A minibinder against a dienelactone hydrolase family protein

The binder covers a largely hydrophobic surface on a dienelactone hydrolase family protein from Hyphomicrobiales, where a helix near the target's C-terminus runs beside the exposed edge of a β-strand. The binder, 65 residues long, rests its three helices against the target helix and lays its own C-terminal strand along that edge.

Target sequence: MCRRSSATASGRNWRRPKEYGAAPIRAFHGEADVWNPILPCRDYVDRLKAGGHDATITIYPGAHHAFDDPGSPSYNVKDDAQTSRKCFRREESGRLINADSGRPFSWDDACVEMGPAVQYNSAAAHLSETAVKEFLAHSFDLK

Starting binder: MREFSEEDKKIVKELAQEFVDAKTDEDYEKIEKKKKEHFPDIPLYQLLGQFLSKVTGVIVIIIFQ

Predicted complex (target, then binder):
């Protein structure tokens, strides 16, 4: 998902590293996330940092996907939802290619799995919200 | 790509300040109601991130994953 923007947070703005300019990037990710595993995202943020971008990722131990959503207080398997967590993909000429098939990635590909899970984590939710508020106060020049 | 009118910019800055200052469930409910009234098609963090991208080059990227 760091290779592709998630539709759930800041929108669809993951781009090639050089396109971000000097803009700060703050990522917040649950360690236990079974929808979007942390390793691809951490690796992407680390590459941005190595390229000189002001980018950080905060990883919350034991937190799952949607850890900031109190509407999912119990571990909740989304039977009808798709995840690409097992899909190996590479970018070629602006296209996302399934590394196994050599064809453009599709949600019909065999690597796509169903039933990823979500769970609220109150500690991670509060810590991440505090961090977001501090970042927004600085970015909007508030108070 | 969303364009922000002068009224939109004012409301987005208000939402950012209100969110940073929020402490109670009532505070968050008022923010969500106001956000839905003016920007019904976009979640709060995505709205704030798009605005910052357009005017300051600052991006908030939330990966709840």
């Amino acid at each position: 998902m760091c290779r592709r923007s998630s539709a759930t947070a800041s929108g669809r703005n993951w781009r090639r590293p050089k396109e971000y300019g000097a803009a700060p990037i703050r990522a917040f990710h649950g360690e236990a996330d079974v929808w979007n595993p942390i390793l691809p995202c951490r690796d992407y943020v680390d590459r941005l940092k190595a390229g000189g971008h002001d980018a950080t990722i905060t990883i919350y131990p034991g937190a799952h996907h949607a850890f900031d959503d109190p509407g999912s207080p119990s571990y909740n398997v989304k039977d009808d939802a798709q995840t690409s967590r097992k899909c190996f993909r590479r970018e070629e000429s602006g296209r996302l290619i399934n590394a196994d098939s050599g064809r453009p990635f599709s949600w019909d590909d065999a690597c796509v799995e169903m039933g990823p899970a979500v769970q609220y984590n109150s500690a991670a939710a509060h810590l991440s919200e505090t961090a977001v508020k501090e970042f927004l106060a600085h970015s909007f020049d508030l108070k | 790509m969303r364009e922000f009118s002068e009224e939109d910019k004012k409301i987005v800055k208000e939402l950012a300040q209100e969110f940073v200052d929020a402490k109670t469930d009532e505070d968050y409910e008022k923010i969500e109601k106001k956000k839905k009234e003016h920007f019904p098609d976009i979640p709060l963090y995505q709205l704030l991130g798009q605005f910052l991208s357009k005017v300051t080059g600052v991006i908030v990227i939330i990966i709840f994953q």

Nothing here has been tested at the bench: the structures and all effects on binding are computed. The target helix presents Val132, Phe135, Leu136 and Phe140, flanked by the charged Glu129 and Lys133, while target Arg26 and Phe28 supply backbone hydrogen bonds for strand pairing. Each mutant is made from, and compared with, the best design so far, called the parent.

1. If Y28F is made, the binder is predicted to bind far more weakly. Tyr28, in the binder's second helix, hydrogen-bonds to target Glu129 and Lys133. Phenylalanine still leans on Glu129 but makes neither bond, and the backbone hydrogen bond from binder Phe19 to Lys133 also goes. A bulky ring with no polar group is probably a poor neighbour for these charges.

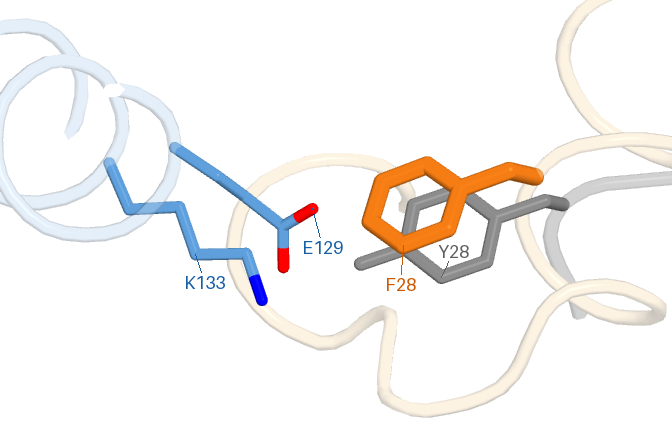
Y28F beside target Glu129 and Lys133, with the old side chain gray, the new one orange and target residues blue. Each close-up shows one of several predicted models, with close polar atoms joined by dashes; the text follows the consensus of the predictions, so the two can differ.

2. The Q46Y+I61Y mutant, modelled with the target, appears to be a stronger binder. On the binder's strand, Ile61 packs only against target Ile25, whereas tyrosine also reaches Arg15, Tyr20 and Ala23 and adds a backbone hydrogen bond to Pro24 as the pose shifts. Position 46, in the third helix, goes from grazing the target to making no lasting contact. The contacts point to Tyr61, but neither mutation is tested alone. Both are carried forward in the new parent.

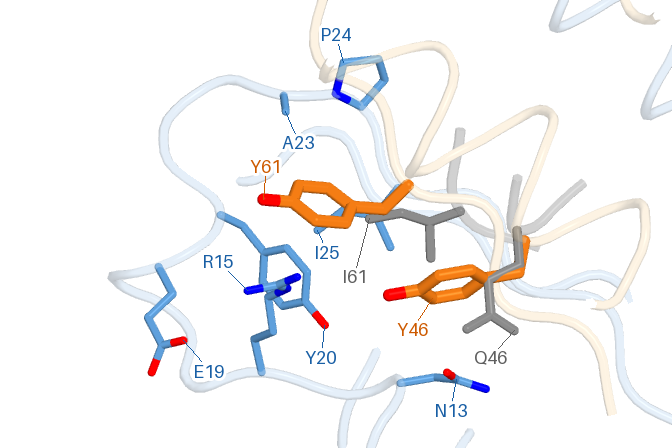
I61Y and Q46Y, with the old binder laid onto the new pose, near target Arg15, Tyr20, Ala23 and Ile25.

3. Think of Y45M+I59L as a large predicted downgrade to binding. Tyr45, in the binder's third helix, sits on target Val132; methionine moves over to Leu136. In the loop before the strand, Ile59 rests on target Ala23, while leucine only brushes Pro24. The pose shifts and binder Phe19 leaves Glu129 and Val132. Uncovering Val132 may be the cost, though either mutation could contribute.

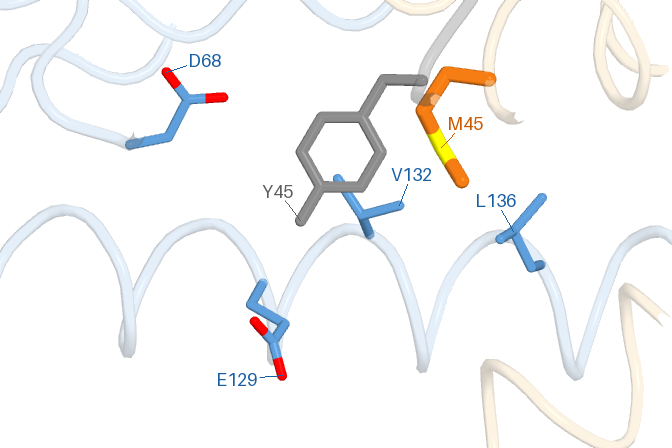
Y45M among target Asp68, Glu129, Val132 and Leu136.

4. With S53N+V60A, the binder is expected to bind much less well. Ser53, in the third helix, just grazes target Phe140, and asparagine finds no regular partner. In the binder's loop, Ala60 keeps the neighbours of Val60, target Pro24, Phe135 and Phe140, but presumably fills the space between them less completely. The two effects cannot be separated.

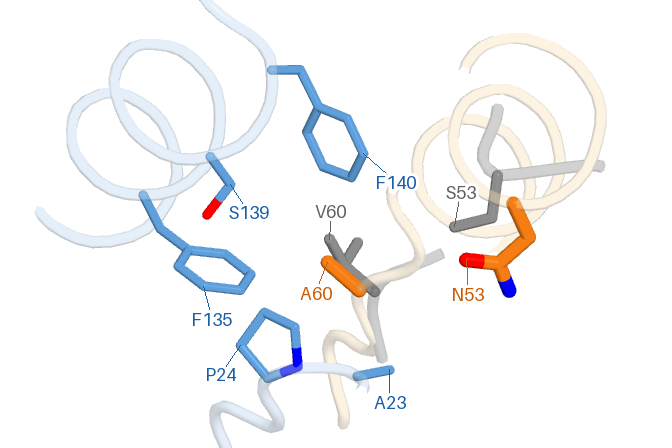
V60A and S53N near target Pro24, Phe135 and Phe140.

5. In the modelled complex, V20F+Q65L looks a far weaker binder. Phenylalanine at position 20, in the first helix, trades valine's contact with target Ala137 for Lys133 and Leu136, and neighbouring binder Phe19 loses Leu136. At the binder's C-terminus, leucine gains target Trp14 and Cys41 but gives up glutamine's hydrogen bonds to Asn36 and the Ala66 backbone. Crowding at one site or lost polar anchoring at the other could be responsible.

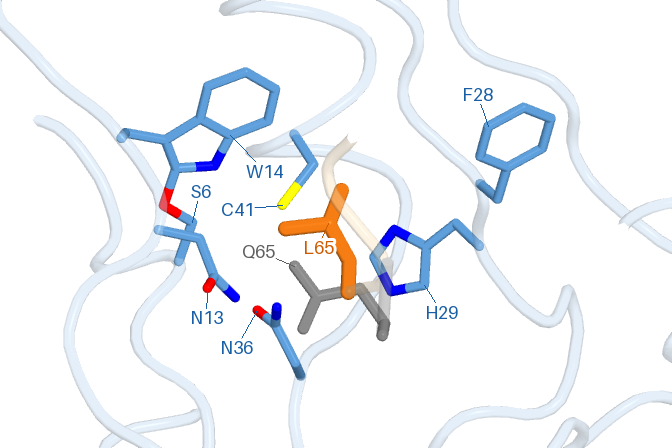
Q65L with target Trp14, His29, Asn36 and Cys41.

6. F64Y counts as a major downgrade to predicted binding. Phe64, on the binder's strand, nestles among target Phe28, Phe67, Asp68 and Ser128. Tyrosine keeps all of these, adds Val132 and hydrogen-bonds to Ser128, although binder Gln65 stops packing against Asn36. The new bond may not repay the cost of burying a hydroxyl in this partly aromatic pocket.

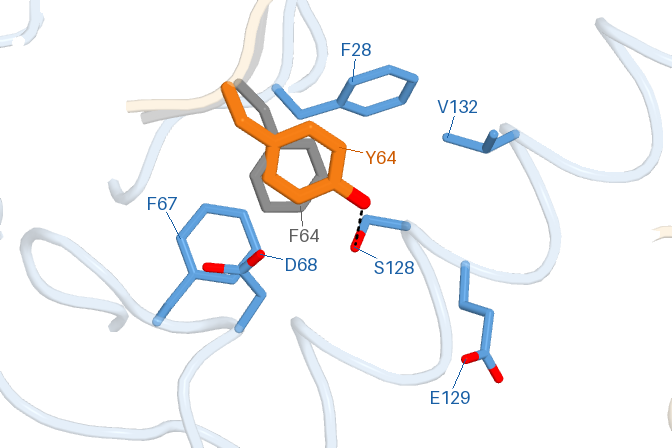
F64Y among target Phe28, Phe67, Asp68, Ser128 and Val132.

7. If L52F is made, predicted binding falls sharply. Leu52, in the binder's third helix, packs against target Phe140. The mutant has no reliable docked arrangement, so its contacts cannot be read; the ring may simply be too large for the site.

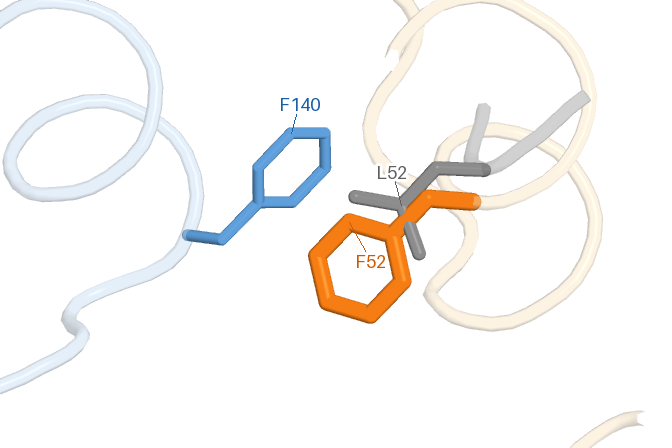
L52F beside target Phe140.

8. The S53V mutant is, as modelled, a much weaker binder. Valine loses serine's marginal contact with target Phe140. Elsewhere, binder Ile62 and Phe64 pick up target Val132 as Phe19 leaves it, and Gln65 packs less against Asn36. These small changes do not explain so large a drop, though a β-branched residue may sit badly in the helix.

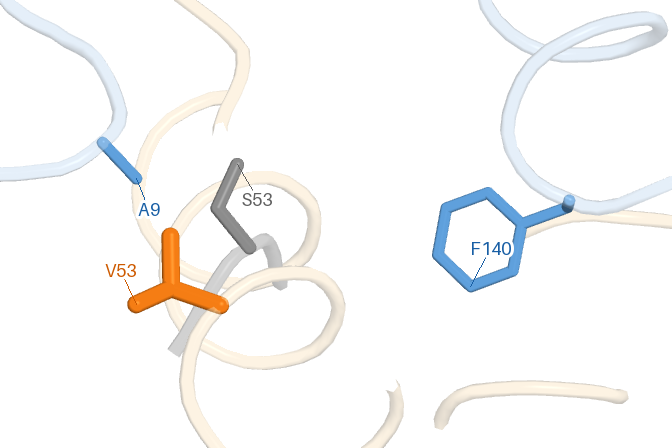
S53V near target Ala9 and Phe140.

9. Think of L52F+V58T as a steep downgrade in computed binding. Here Phe52 does lie against target Phe140, but threonine in the binder's loop hardly reaches the ring that Val58 packs against. A hydroxyl in place of a methyl is likely unsuited to this greasy patch, yet L52F fares badly alone, so the share due to V58T is unknown.

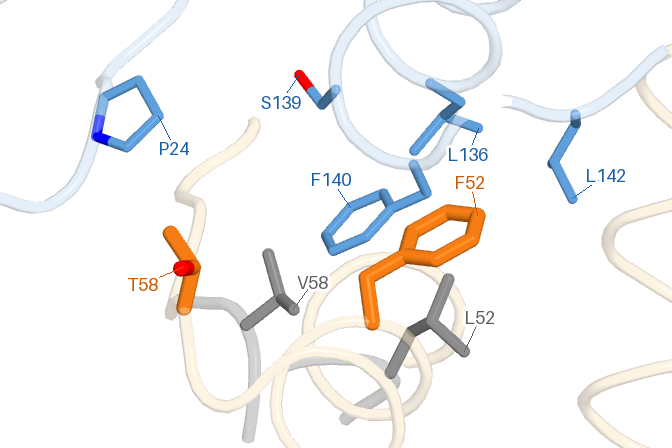
L52F and V58T around target Pro24, Leu136 and Phe140.

10. Making I59V+I63T is predicted to weaken binding. Val59 keeps the loop's contact with target Ala23. On the binder's strand, Thr63 preserves the backbone pairing and still meets target Trp14 and Ala27, but loses Asn13. A smaller, more polar side chain against the tryptophan is the likelier cause, although it is not isolated.

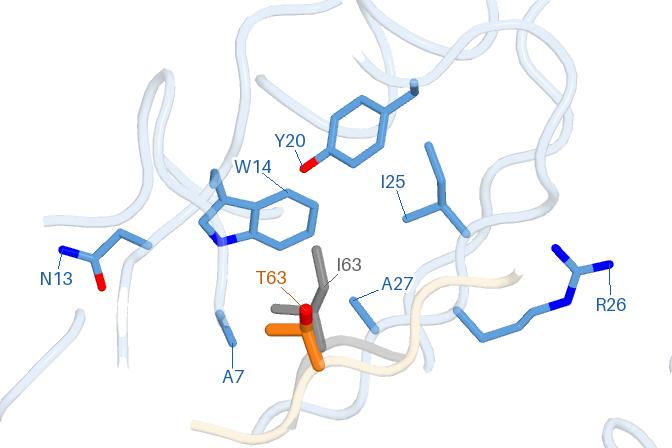
I63T with target Asn13, Trp14, Arg26 and Ala27.

11. Modelled on the target, Y45V seems a far poorer binder. Valine is too short to reach target Val132 from the third helix. Binder Phe19 also leaves Val132, and Thr56 and Val58 come off target Phe140, despite a few new contacts nearby. Together with the methionine mutant, this suggests that the tyrosine helps seat the helices.

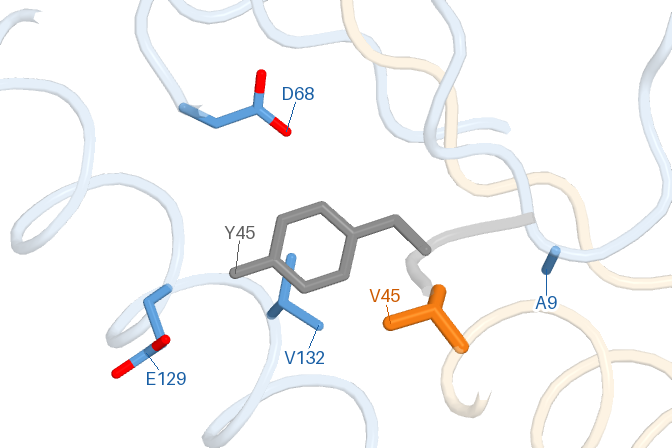
Y45V near target Asp68, Glu129 and Val132.

12. L52I+I62T is a predicted downgrade to binding. Isoleucine at 52 loses leucine's hold on target Phe140. Binder Ile62 lies against target Phe28, Phe135 and Leu136, bridging strand and helix; threonine abandons them and hydrogen-bonds to the Pro24 backbone, with the binder in a different pose. Both mutations remove hydrophobic packing, so either may matter.

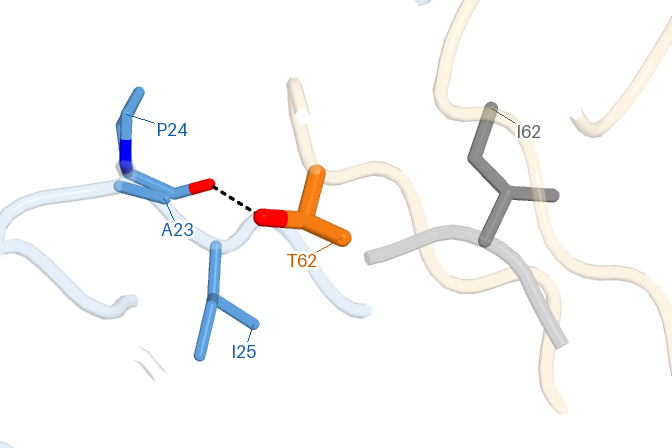
I62T, with the old binder laid onto the new pose, near target Ala23, Pro24 and Ile25.

13. If F19Y is made, the binder is expected to bind less well. Phe19, in the first helix, spans target Glu129, Val132, Lys133 and Leu136. Tyrosine loses Glu129 and forms no hydrogen bond in return, so its hydroxyl is probably a burden in this mainly nonpolar contact.

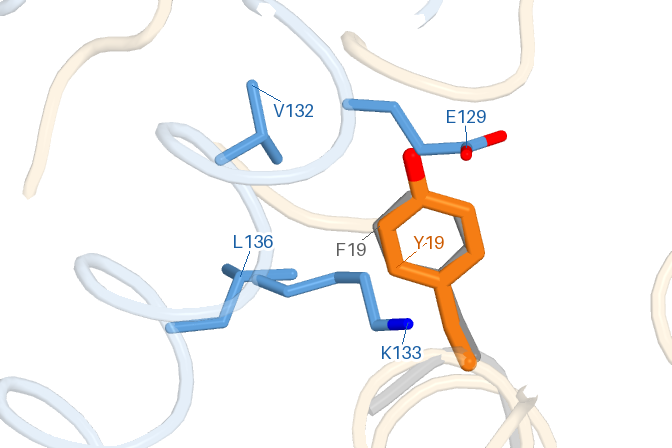
F19Y against target Glu129, Val132, Lys133 and Leu136.

14. The T56N mutant, in the model, appears to be a weaker binder. Thr56, late in the third helix, packs on target Phe140, while asparagine only skims Ser139. Binder Leu48 also loses target Leu136, and the first helix rearranges its contacts. Threonine's methyl group presumably suits the aromatic ring better than an amide does.

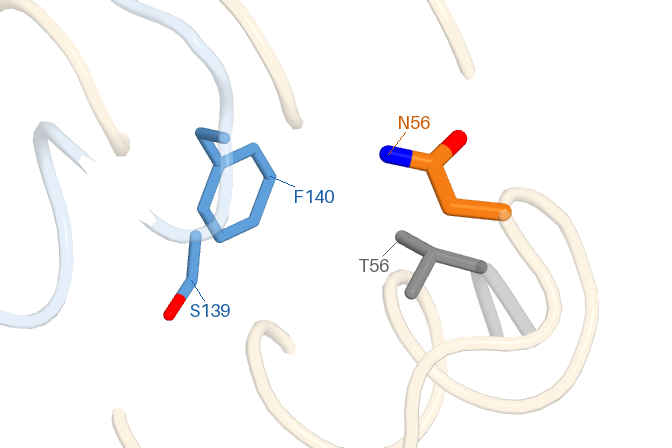
T56N beside target Ser139 and Phe140.

15. Think of Y61R as roughly neutral for predicted binding. Arginine keeps the backbone hydrogen bonds to target Pro24 and Arg26 but swaps all the tyrosine's packing for target Met1, while binder Ile63 picks up Met1 and Ile25. The ring therefore seems replaceable, at least by a long, positive side chain. The parent keeps Tyr61.

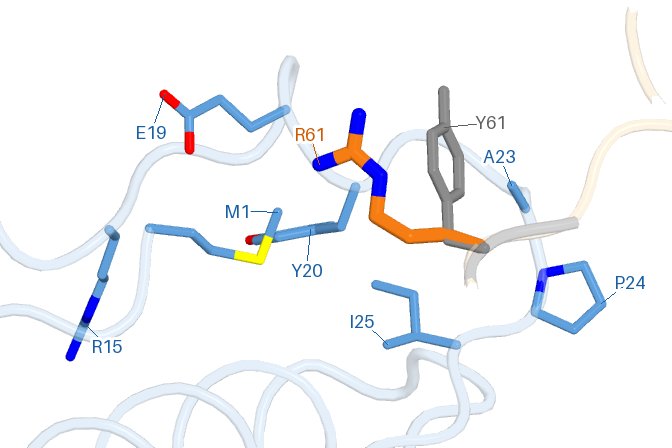
Y61R with target Met1, Arg15, Glu19, Tyr20 and Ile25.

16. With Y28A, the binder is predicted to bind better. Alanine gives up the tyrosine's hydrogen bonds and packing with target Glu129 and Lys133, while binder Ile62 and Phe64 gain Val132. Those gains also appear in poorer mutants, so they are not a full explanation. Removing the ring may let the binder settle and leave the charges solvated, which phenylalanine, tried on the earlier parent, would not do. This becomes the parent.

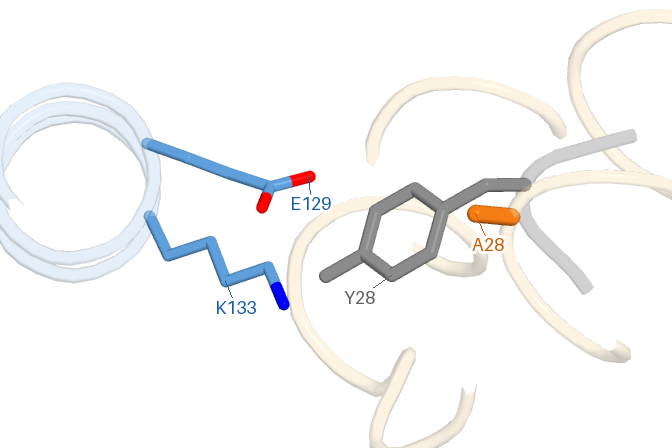
Y28A beside target Glu129 and Lys133.

17. Modelled in the complex, Y61E looks a much weaker binder. Glutamate retains the backbone pairing but loses target Arg15, Tyr20, Ala23 and Ile25 with nothing in exchange. Since arginine gives up the same contacts at little cost, the difference may lie in glutamate's shorter reach or in its negative charge near target Glu19.

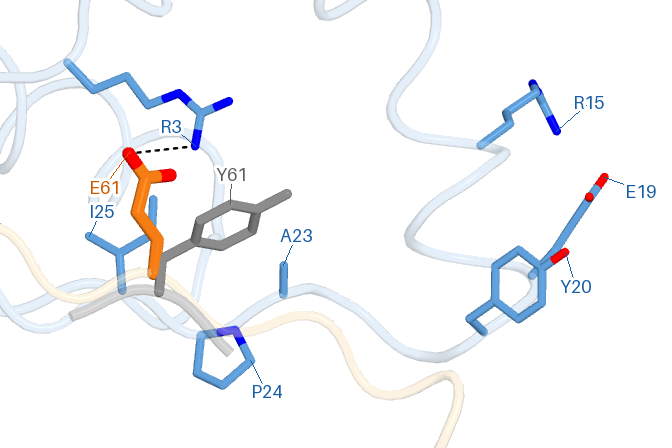
Y61E with target Arg15, Glu19, Tyr20 and Ile25.

18. F64Y, now on the Ala28 parent, is a downgrade to predicted binding. Tyrosine again hydrogen-bonds to target Ser128, but this time both it and binder Ile62 lose Val132. The penalty is milder than before, yet in both backgrounds the pocket seems to prefer a ring without a hydroxyl.

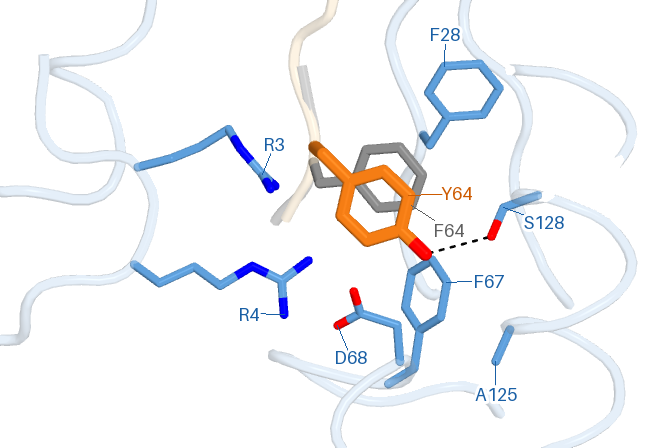
F64Y among target Phe28, Phe67, Asp68 and Ser128.

The best design overall is Y28A+Q46Y+I61Y, which has a confidently modelled interface and is predicted to bind far better than the starting binder.

Final binder: MREFSEEDKKIVKELAQEFVDAKTDEDAEKIEKKKKEHFPDIPLYYLLGQFLSKVTGVIVYIIFQ

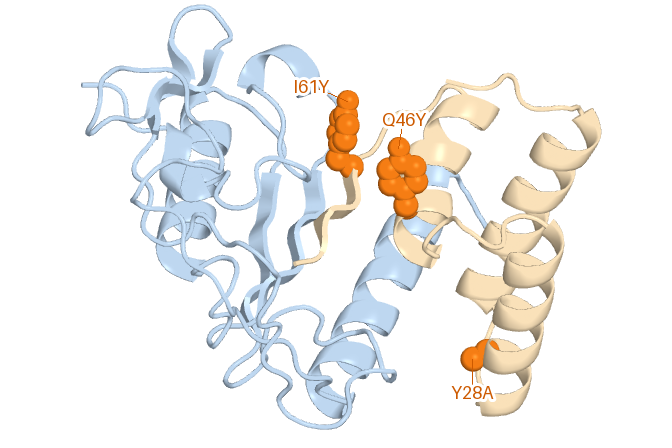
The final complex, with the target pale blue, the binder pale orange and side chains that differ from the start as orange spheres.

For this target, the predictions favor a binder strand paired with the backbone from Pro24 to Phe28, with well-fitted hydrophobic side chains. Phenylalanine is preferred at binder position 64, and tyrosine or arginine at 61. Isoleucines at 62 and 63 and a hydrogen-bonding glutamine at 65 look worth keeping, though they were changed only in double mutants.

On the target helix, the predictions favor binder Phe19 and Tyr45 over Val132, and compact side chains with nonpolar surface around Phe140: Leu52 and Thr56, probably with Val58 and Val60. Serine is best left at 53, and alanine does best at 28, opposite target Glu129 and Lys133.

The changes to avoid, on these models, are added hydroxyls at binder positions 19 and 64, phenylalanine at 28 or 52, a short side chain at 45, an amide at 56 and glutamate at 61. A close nonpolar fit appears to count for more here than an extra side-chain hydrogen bond.